A binder for this site has to cover greasy side chains while accommodating the charged ones scattered among them. The target is a MarR family DNA-binding transcriptional regulator from Thermoclostridium caenicola, and its largely helical surface mixes aromatic and aliphatic residues with glutamates, glutamines and lysines. Burying nonpolar surface generally pays, whereas taking water away from a charge is costly unless a partner replaces it.

Target sequence: MVGSALALISAIRDRANRFLEEQMARHGLHGLVTSHGNILYNLFIHKEMSMKELSRVTGKDKSTITALVNKLLDLGYVTRKRDPEDQRSYCVSLTPKGAAMEKAFFQISEELMTTLYRGISEEEQQQLVALLKRIKDNF

The starting design is a helical minibinder of 94 residues: SERWAELRAEFDRIADRFLEALARDPGGPEPPRLFREAVEFYQDNQVTEAVRRLMRRLRALGLSPLVKLLMAYVMSDDSDDAEAVVRRVIRKAQ

A model of the two together, with the target as the first chain:
Amino acid sequence: MVGSALALISAIRDRANRFLEEQMARHGLHGLVTSHGNILYNLFIHKEMSMKELSRVTGKDKSTITALVNKLLDLGYVTRKRDPEDQRSYCVSLTPKGAAMEKAFFQISEELMTTLYRGISEEEQQQLVALLKRIKDNF
Amino acid sequence: SERWAELRAEFDRIADRFLEALARDPGGPEPPRLFREAVEFYQDNQVTEAVRRLMRRLRALGLSPLVKLLMAYVMSDDSDDAEAVVRRVIRKAQ
């Protein structure tokens, strides 16, 4: 049963990702996966980011970021222009359509937190996070 | 329990100081510092209802960028750049 905790952590992450995708679809945000959401979330905070910055904050390589950004471009959520400080690179920013998603993302994030901790007291939440941090620090 | 009520009250005091500092001197050093303090207190103590109260207060004040930023850091275990990012967000909201 050593793997029960790891199996549960993996299953929880998978189910949370499916929940996020479902909630995005319910708010009219179809065709997106969690990785697209991570890019959009960073753009809500930073407003404009280079491809290099997006790769750094997401932990994804250049080809993966390019594919994700291309999807967002196709859906009309972002725009891309050459980085004025590096003509071989691009900067990504939100379109008006992409910027309009910000309220829905906040609502979806709150729905995730509510769902995740349903029936779990604040004391239990603290204990859970403390234990997960201890486990993380063992590696 | 009474211990948990005390933790929520402590978070609320940090939140009050943050909002007071923001109203008094939004461009000063205190609002970003207090924002990071609130985030770190949450990450240590998981006072979820108190964080939701702060989000509602920020939303009622029309400070949606700060609500989104607070949510981002609350859902993360990393706040290293929080002061710099918050300072930038506050300045743009002016």

All structures here are computed, and every verdict on binding comes from a prediction about the interface, with nothing measured. Each step mutates the best design so far and is compared with it.

Step 1 changes binder tryptophan 4 to arginine and glutamine 46 to isoleucine. Trp4, in helix 1, lies against the target's Glu122, Glu123 and Gln126, while Gln46, in a loop, rests on the target's Gln125, Gln126 and Val129. The pair is predicted to weaken binding and is dropped. The variant cannot be placed reliably on the target, and since both mutations disturb the same patch, neither can be singled out.

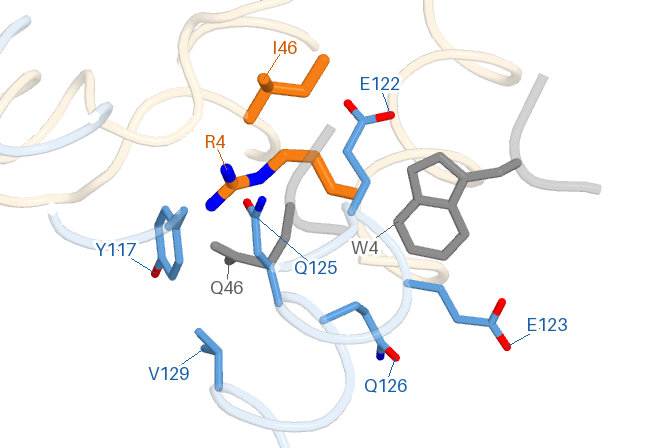
Tryptophan 4 to arginine and glutamine 46 to isoleucine, overlaid on the earlier pose near target Glu122, Gln126 and Val129, with old side chains gray, new ones orange and target residues blue. In every panel, a dashed line is a polar contact in that particular model; the text follows the consensus of the predictions, so the two can differ.

Step 2 changes only glutamine 46 to aspartate, again at the loop position facing target Gln125, Gln126 and Val129. This comes out behind in the prediction, with no dependable binding geometry. Aspartate is shorter and charged, so it may cover that patch poorly and be repelled by the target's nearby Glu122.

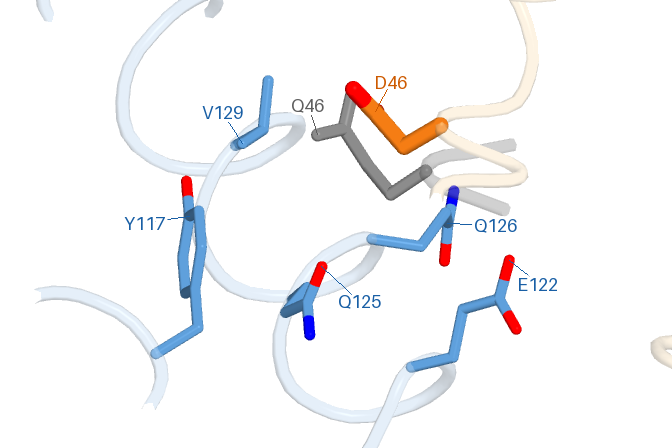
Glutamine 46 to aspartate, with target Glu122, Gln125, Gln126 and Val129.

Step 3 combines arginine 52 to methionine with leucine 69 to tyrosine. Arg52, in binder helix 3, hydrogen bonds to target Thr114, and Leu69, in helix 4, sits against target Ile45. Predicted binding weakens, so the starting design stays. The modelled complex is too uncertain to read. A tyrosine might fit poorly against Ile45, but the loss of the arginine could also matter.

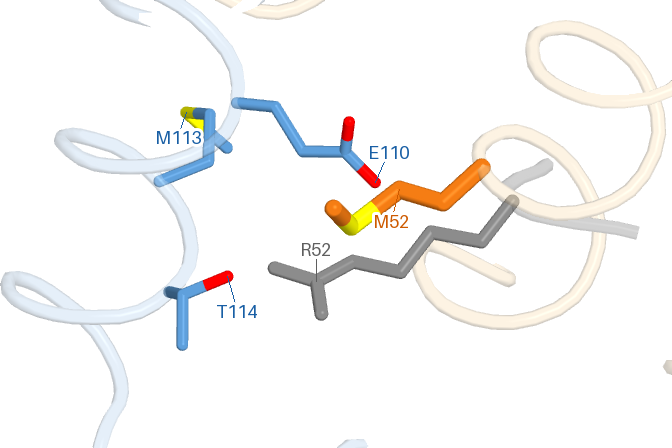
Arginine 52 to methionine, beside target Glu110, Met113 and Thr114.

Step 4 pairs arginine 52 to methionine with arginine 59 to tyrosine. These helix 3 arginines provide the hydrogen bond to target Thr114 and a salt bridge to target Glu110, respectively. The variant comes out ahead in the prediction, and both mutations are carried forward. Met52 now lies against Glu110, while Tyr59 has no consistent partner. In helix 4, binder Lys68 gains contact with target Tyr41 and Phe44, including a backbone hydrogen bond to Tyr41, while binder Met71 and Ala72 ease away from Glu110 and Tyr41. The benefit may come from this resettling, though neither mutation can claim it alone. Since Met52 is acceptable here, suspicion for step 3 shifts toward Tyr69.

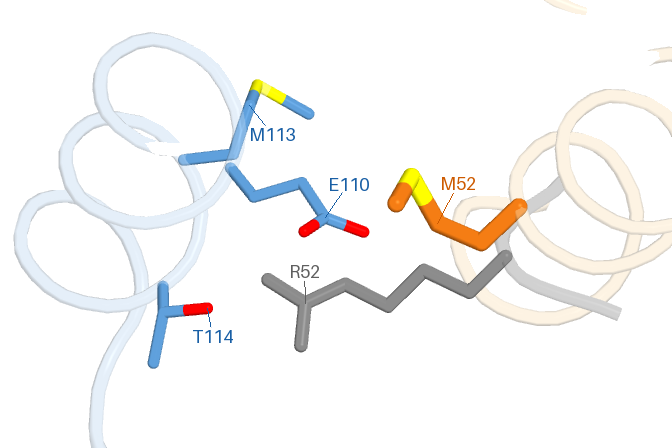
Arginine 52 to methionine, with target Glu110, Met113 and Thr114 drawn.

Step 5 changes methionine 75 to glutamate in helix 4, where the methionine leans on target Met113. The mutation is predicted to weaken binding greatly, and no trustworthy arrangement emerges. The likely cost is that of pressing a carboxylate against a nonpolar side chain that cannot replace its water.

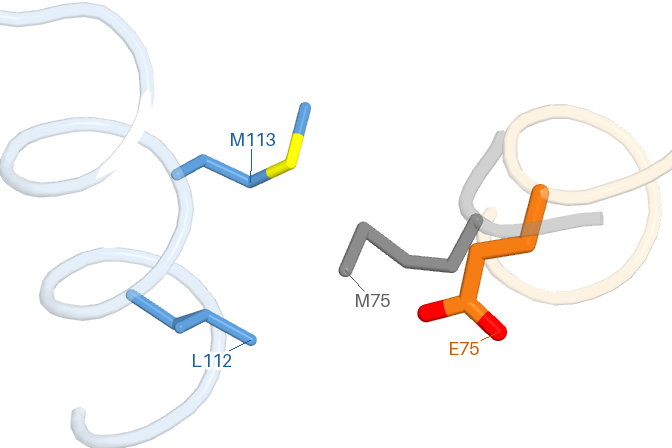
Methionine 75 to glutamate, beside target Leu112 and Met113.

Step 6 changes glutamine 43 to leucine and glutamate 49 to valine. Gln43, in helix 2, grazes target Lys133. Glu49, in helix 3, lies against target Glu122 and makes a backbone hydrogen bond to it, despite their like charges. The pair falls far behind in the prediction and has no clear placement. Removing a repulsion looks attractive, but valine is a poorer helix former and might disturb that backbone bond. The leucine's share is unknown.

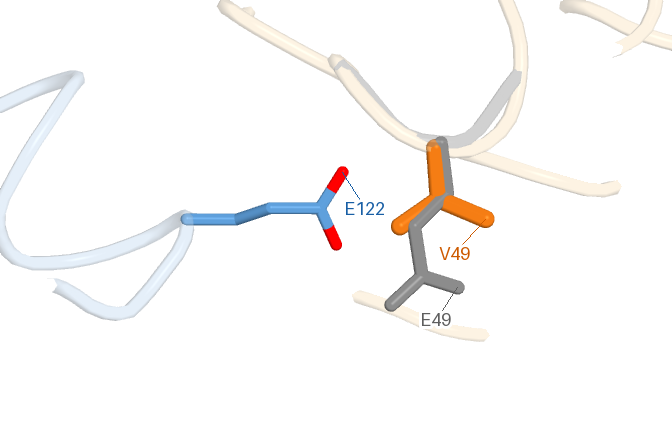
Glutamate 49 to valine, next to target Glu122.

Step 7 takes leucine 69 to serine, at the helix 4 contact with target Ile45. Predicted binding drops sharply, leaving no reliable complex. Serine is probably too small and polar to cover isoleucine. Together with the less direct evidence from tyrosine, this suggests a preference for a medium-sized aliphatic side chain.

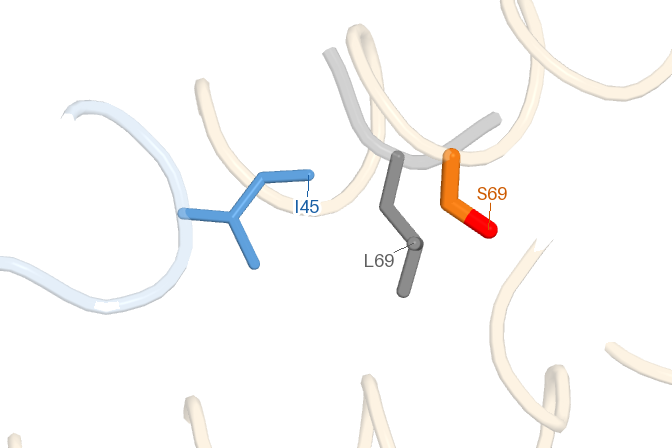
Leucine 69 to serine, opposite target Ile45.

Step 8 changes alanine 72 to isoleucine in helix 4, where the alanine only brushes target Tyr41 and Ile45. The variant comes out behind in the prediction. Ile72 does settle against both residues, so the contacts do not explain the loss. Touching more of the target is no guarantee of a better design.

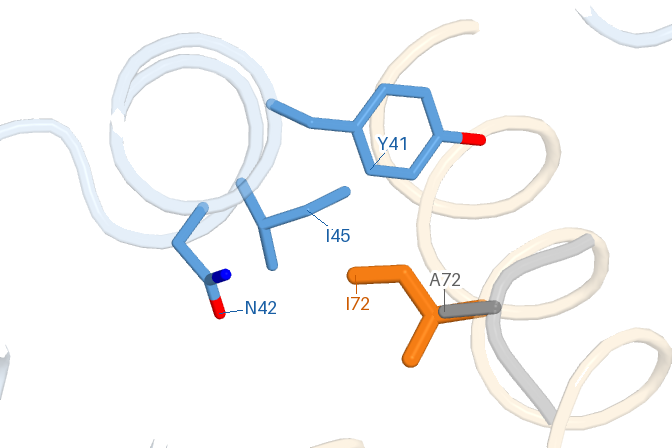
Alanine 72 to isoleucine, with target Tyr41, Asn42 and Ile45.

Step 9 makes three mutations: valine 47 to serine, aspartate 77 to proline and lysine 92 to isoleucine. In the binder's loops, Val47 lightly touches target Glu122 and Asp77 forms a salt bridge with target Lys136. Lys92, in helix 5, hydrogen bonds to the backbone of target His46. The set is predicted to weaken binding severely, and its docking is uncertain. Proline cannot keep the salt bridge, nor can the isoleucine side chain keep the hydrogen bond, but the damage cannot be apportioned.

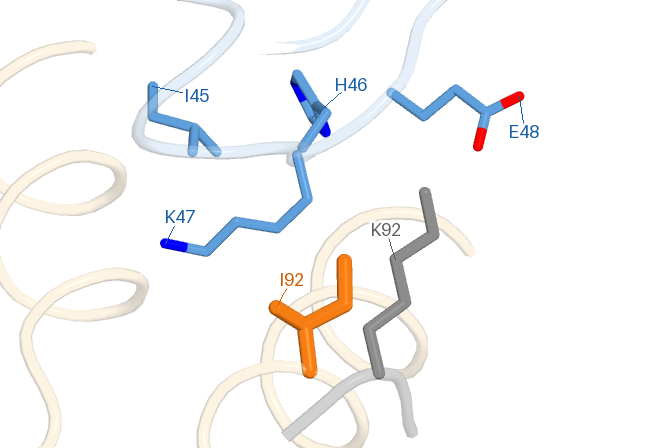
Lysine 92 to isoleucine, near target Ile45, His46, Lys47 and Glu48.

Step 10 changes tryptophan 4 to arginine on its own, replacing the ring that lies across target Glu122, Glu123 and Gln126. This is predicted to strengthen binding, and Arg4 joins Met52 and Tyr59 in the best design so far. The arginine lies along Glu122, forms a salt bridge with it and hydrogen bonds to Gln126. Binder Asp44 adds a backbone hydrogen bond to Gln126, while binder Glu49 loses its packing against Glu122. A positive hydrogen bond donor seems to suit this acidic patch. That points to Ile46 as the trouble in step 1, although the surrounding design differed then.

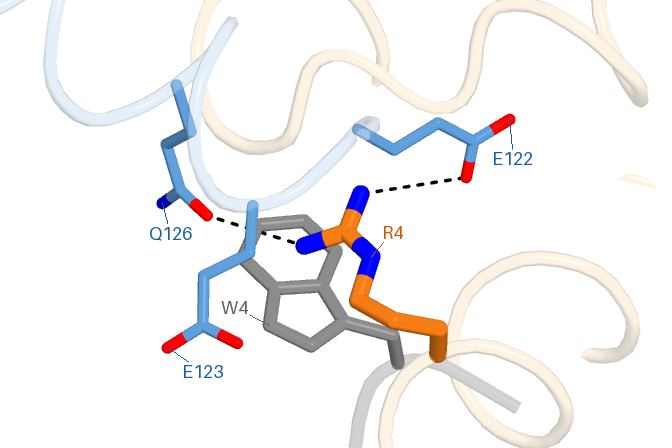
Tryptophan 4 to arginine, with target Glu122, Glu123 and Gln126.

Step 11 changes methionine 55 to arginine in helix 3, where the methionine just reaches target Phe106. The prediction puts it far behind and offers no credible bound structure. With its present neighbors, the long charged side chain may lack room to reach polar partners.

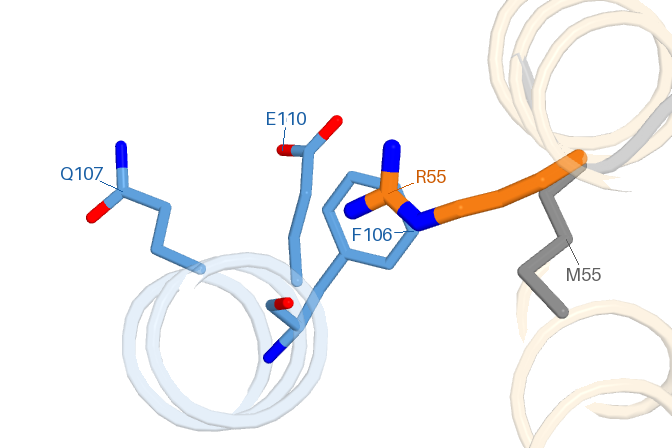
Methionine 55 to arginine, overlaid on the earlier pose near target Phe106, Gln107 and Glu110.

Step 12 takes arginine 4 to valine, at the position bonded to target Glu122 and Gln126. Binding is predicted to weaken, so arginine stays. Val4 touches only target Glu123, to which binder Ser1 now hydrogen bonds. These contacts apparently do not repay the lost salt bridge and the bond to Gln126.

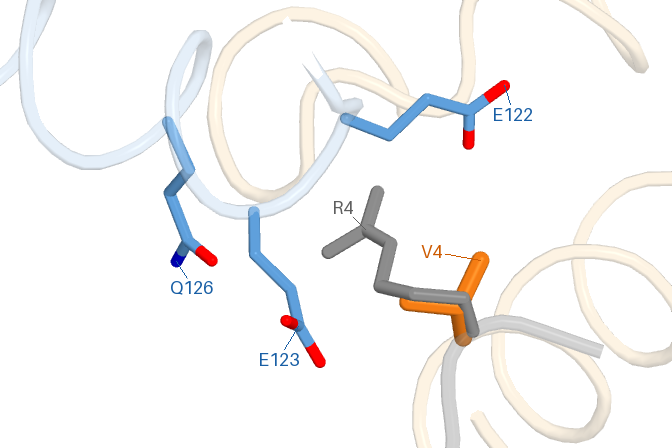
Arginine 4 to valine, beside target Glu122, Glu123 and Gln126.

Step 13 changes valine 47 to histidine, at the loop position that skims target Glu122. The variant comes out far behind in the prediction, without a well-defined complex. So faint a contact does not account for so large a loss. Perhaps valine shapes the loop, positioning binder Gln46 and Thr48 against the target.

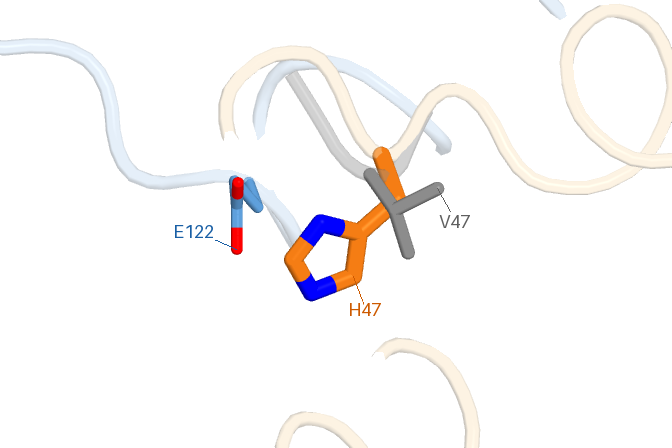
Valine 47 to histidine, next to target Glu122.

Step 14 changes valine 67 to isoleucine, adding one carbon to a helix 4 side chain that rests on target Phe106. The mutation is predicted to weaken binding. Ile67 meets the same ring, so the contacts give no explanation, though crowding is possible.

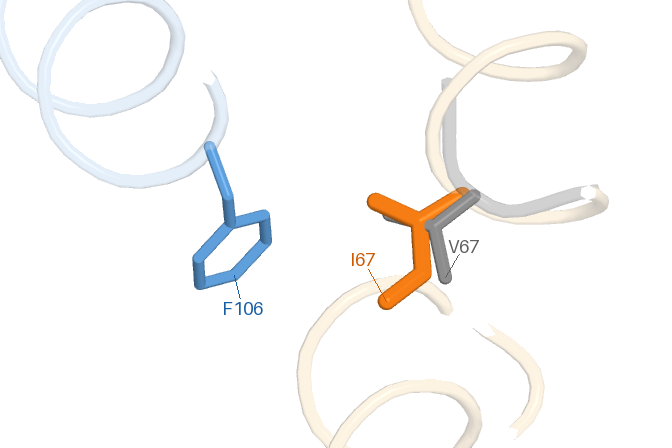
Valine 67 to isoleucine, against target Phe106.

Step 15 changes lysine 68 to phenylalanine in helix 4. The lysine stretches across target Tyr41, Phe44, Ile45 and Glu102, with a salt bridge to Glu102 and a backbone hydrogen bond to Tyr41. The variant comes out far ahead in the prediction and becomes the best design so far. Phe68 gives up the salt bridge but keeps the other contacts and also reaches target Phe105 and Phe106. Binder Tyr59 now meets Phe106 too, while binder Met75 loses touch with target Leu112. The lysine was probably serving mainly as a hydrocarbon chain in an aromatic pocket, which a ring fills better.

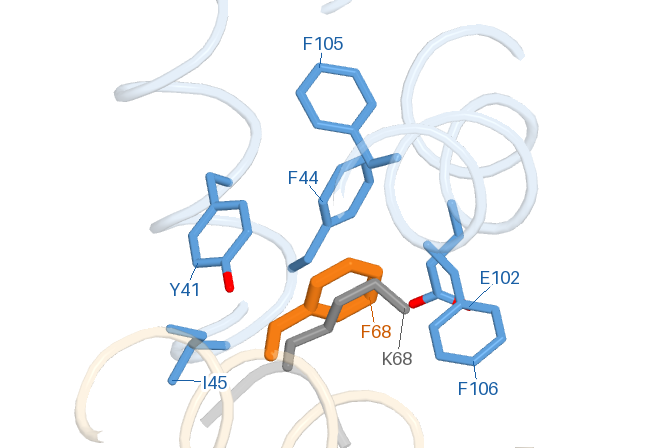
Lysine 68 to phenylalanine, among target Tyr41, Phe44, Ile45, Glu102, Phe105 and Phe106.

Step 16 combines glutamine 43 to phenylalanine, methionine 55 to arginine and valine 67 to alanine. Gln43 makes glancing contact with target Lys133, as Met55 does with target Phe106, while Val67 sits against Phe106. Together they are predicted to strengthen binding, and all three are kept. Phe43 finds no lasting contact, and Ala67 scarcely reaches Phe106. Arg55 lies on that ring and hydrogen bonds to the Phe106 backbone and to target Tyr41 and Ser109. Binder Arg56 also gains contact with Phe106, and Tyr59 with target Glu102. The same arginine fared badly in step 11, so context evidently matters. The smaller Ala67 may make room for it, but Phe43 and Phe68 are also new since then, and no variant separates these effects.

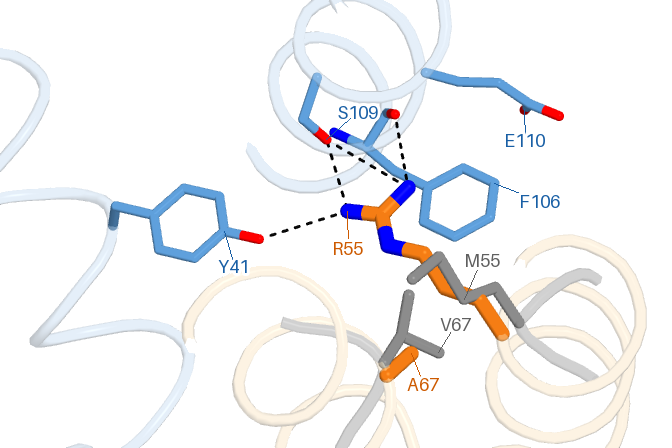
Methionine 55 to arginine and valine 67 to alanine, with target Tyr41, Phe106, Ser109 and Glu110.

This design is the best overall, far ahead of the start in the prediction, and its modelled interface is confident. It carries Arg4, Phe43, Met52, Arg55, Tyr59, Ala67 and Phe68.

Final sequence: SERRAELRAEFDRIADRFLEALARDPGGPEPPRLFREAVEFYFDNQVTEAVMRLRRRLYALGLSPLAFLLMAYVMSDDSDDAEAVVRRVIRKAQ

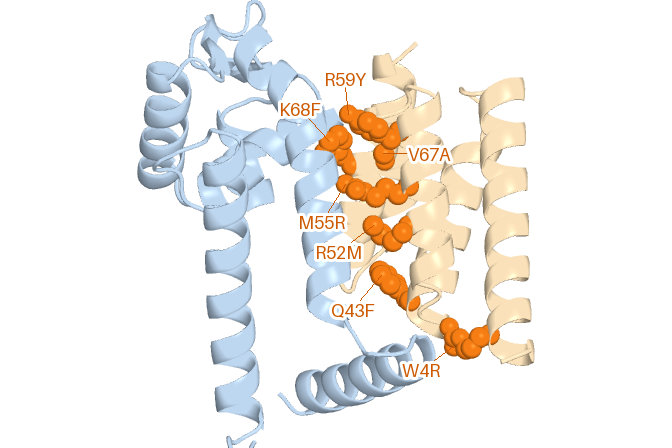
The whole final complex, with the target pale blue, the binder pale orange and side chains that differ from the start as orange spheres.

Against this target, the predictions favor a nonpolar face on binder helix 4. Its center is an aromatic ring at position 68, among the target's Tyr41, Phe44, Phe105 and Phe106. Binder Leu69 covers target Ile45, and binder Met71, Val74 and Met75 gather around target Met113. Helix 3 adds Met52 and Tyr59 alongside, with a hydrogen-bonding Arg55 that is favored only in the design also carrying Phe43, Ala67 and Phe68.

Around that face, the predictions favor matched polar groups: arginine at binder position 4 for target Glu122 and Gln126, and a loop retaining Gln46 and Val47. Binder Glu49, Asp77 and Lys92 also seem worth keeping, though they were changed only in combinations. The predictions disfavor a negative charge at binder position 46 or 75, a small polar residue at 69, histidine at 47, and the extra bulk of isoleucine at 67 or 72.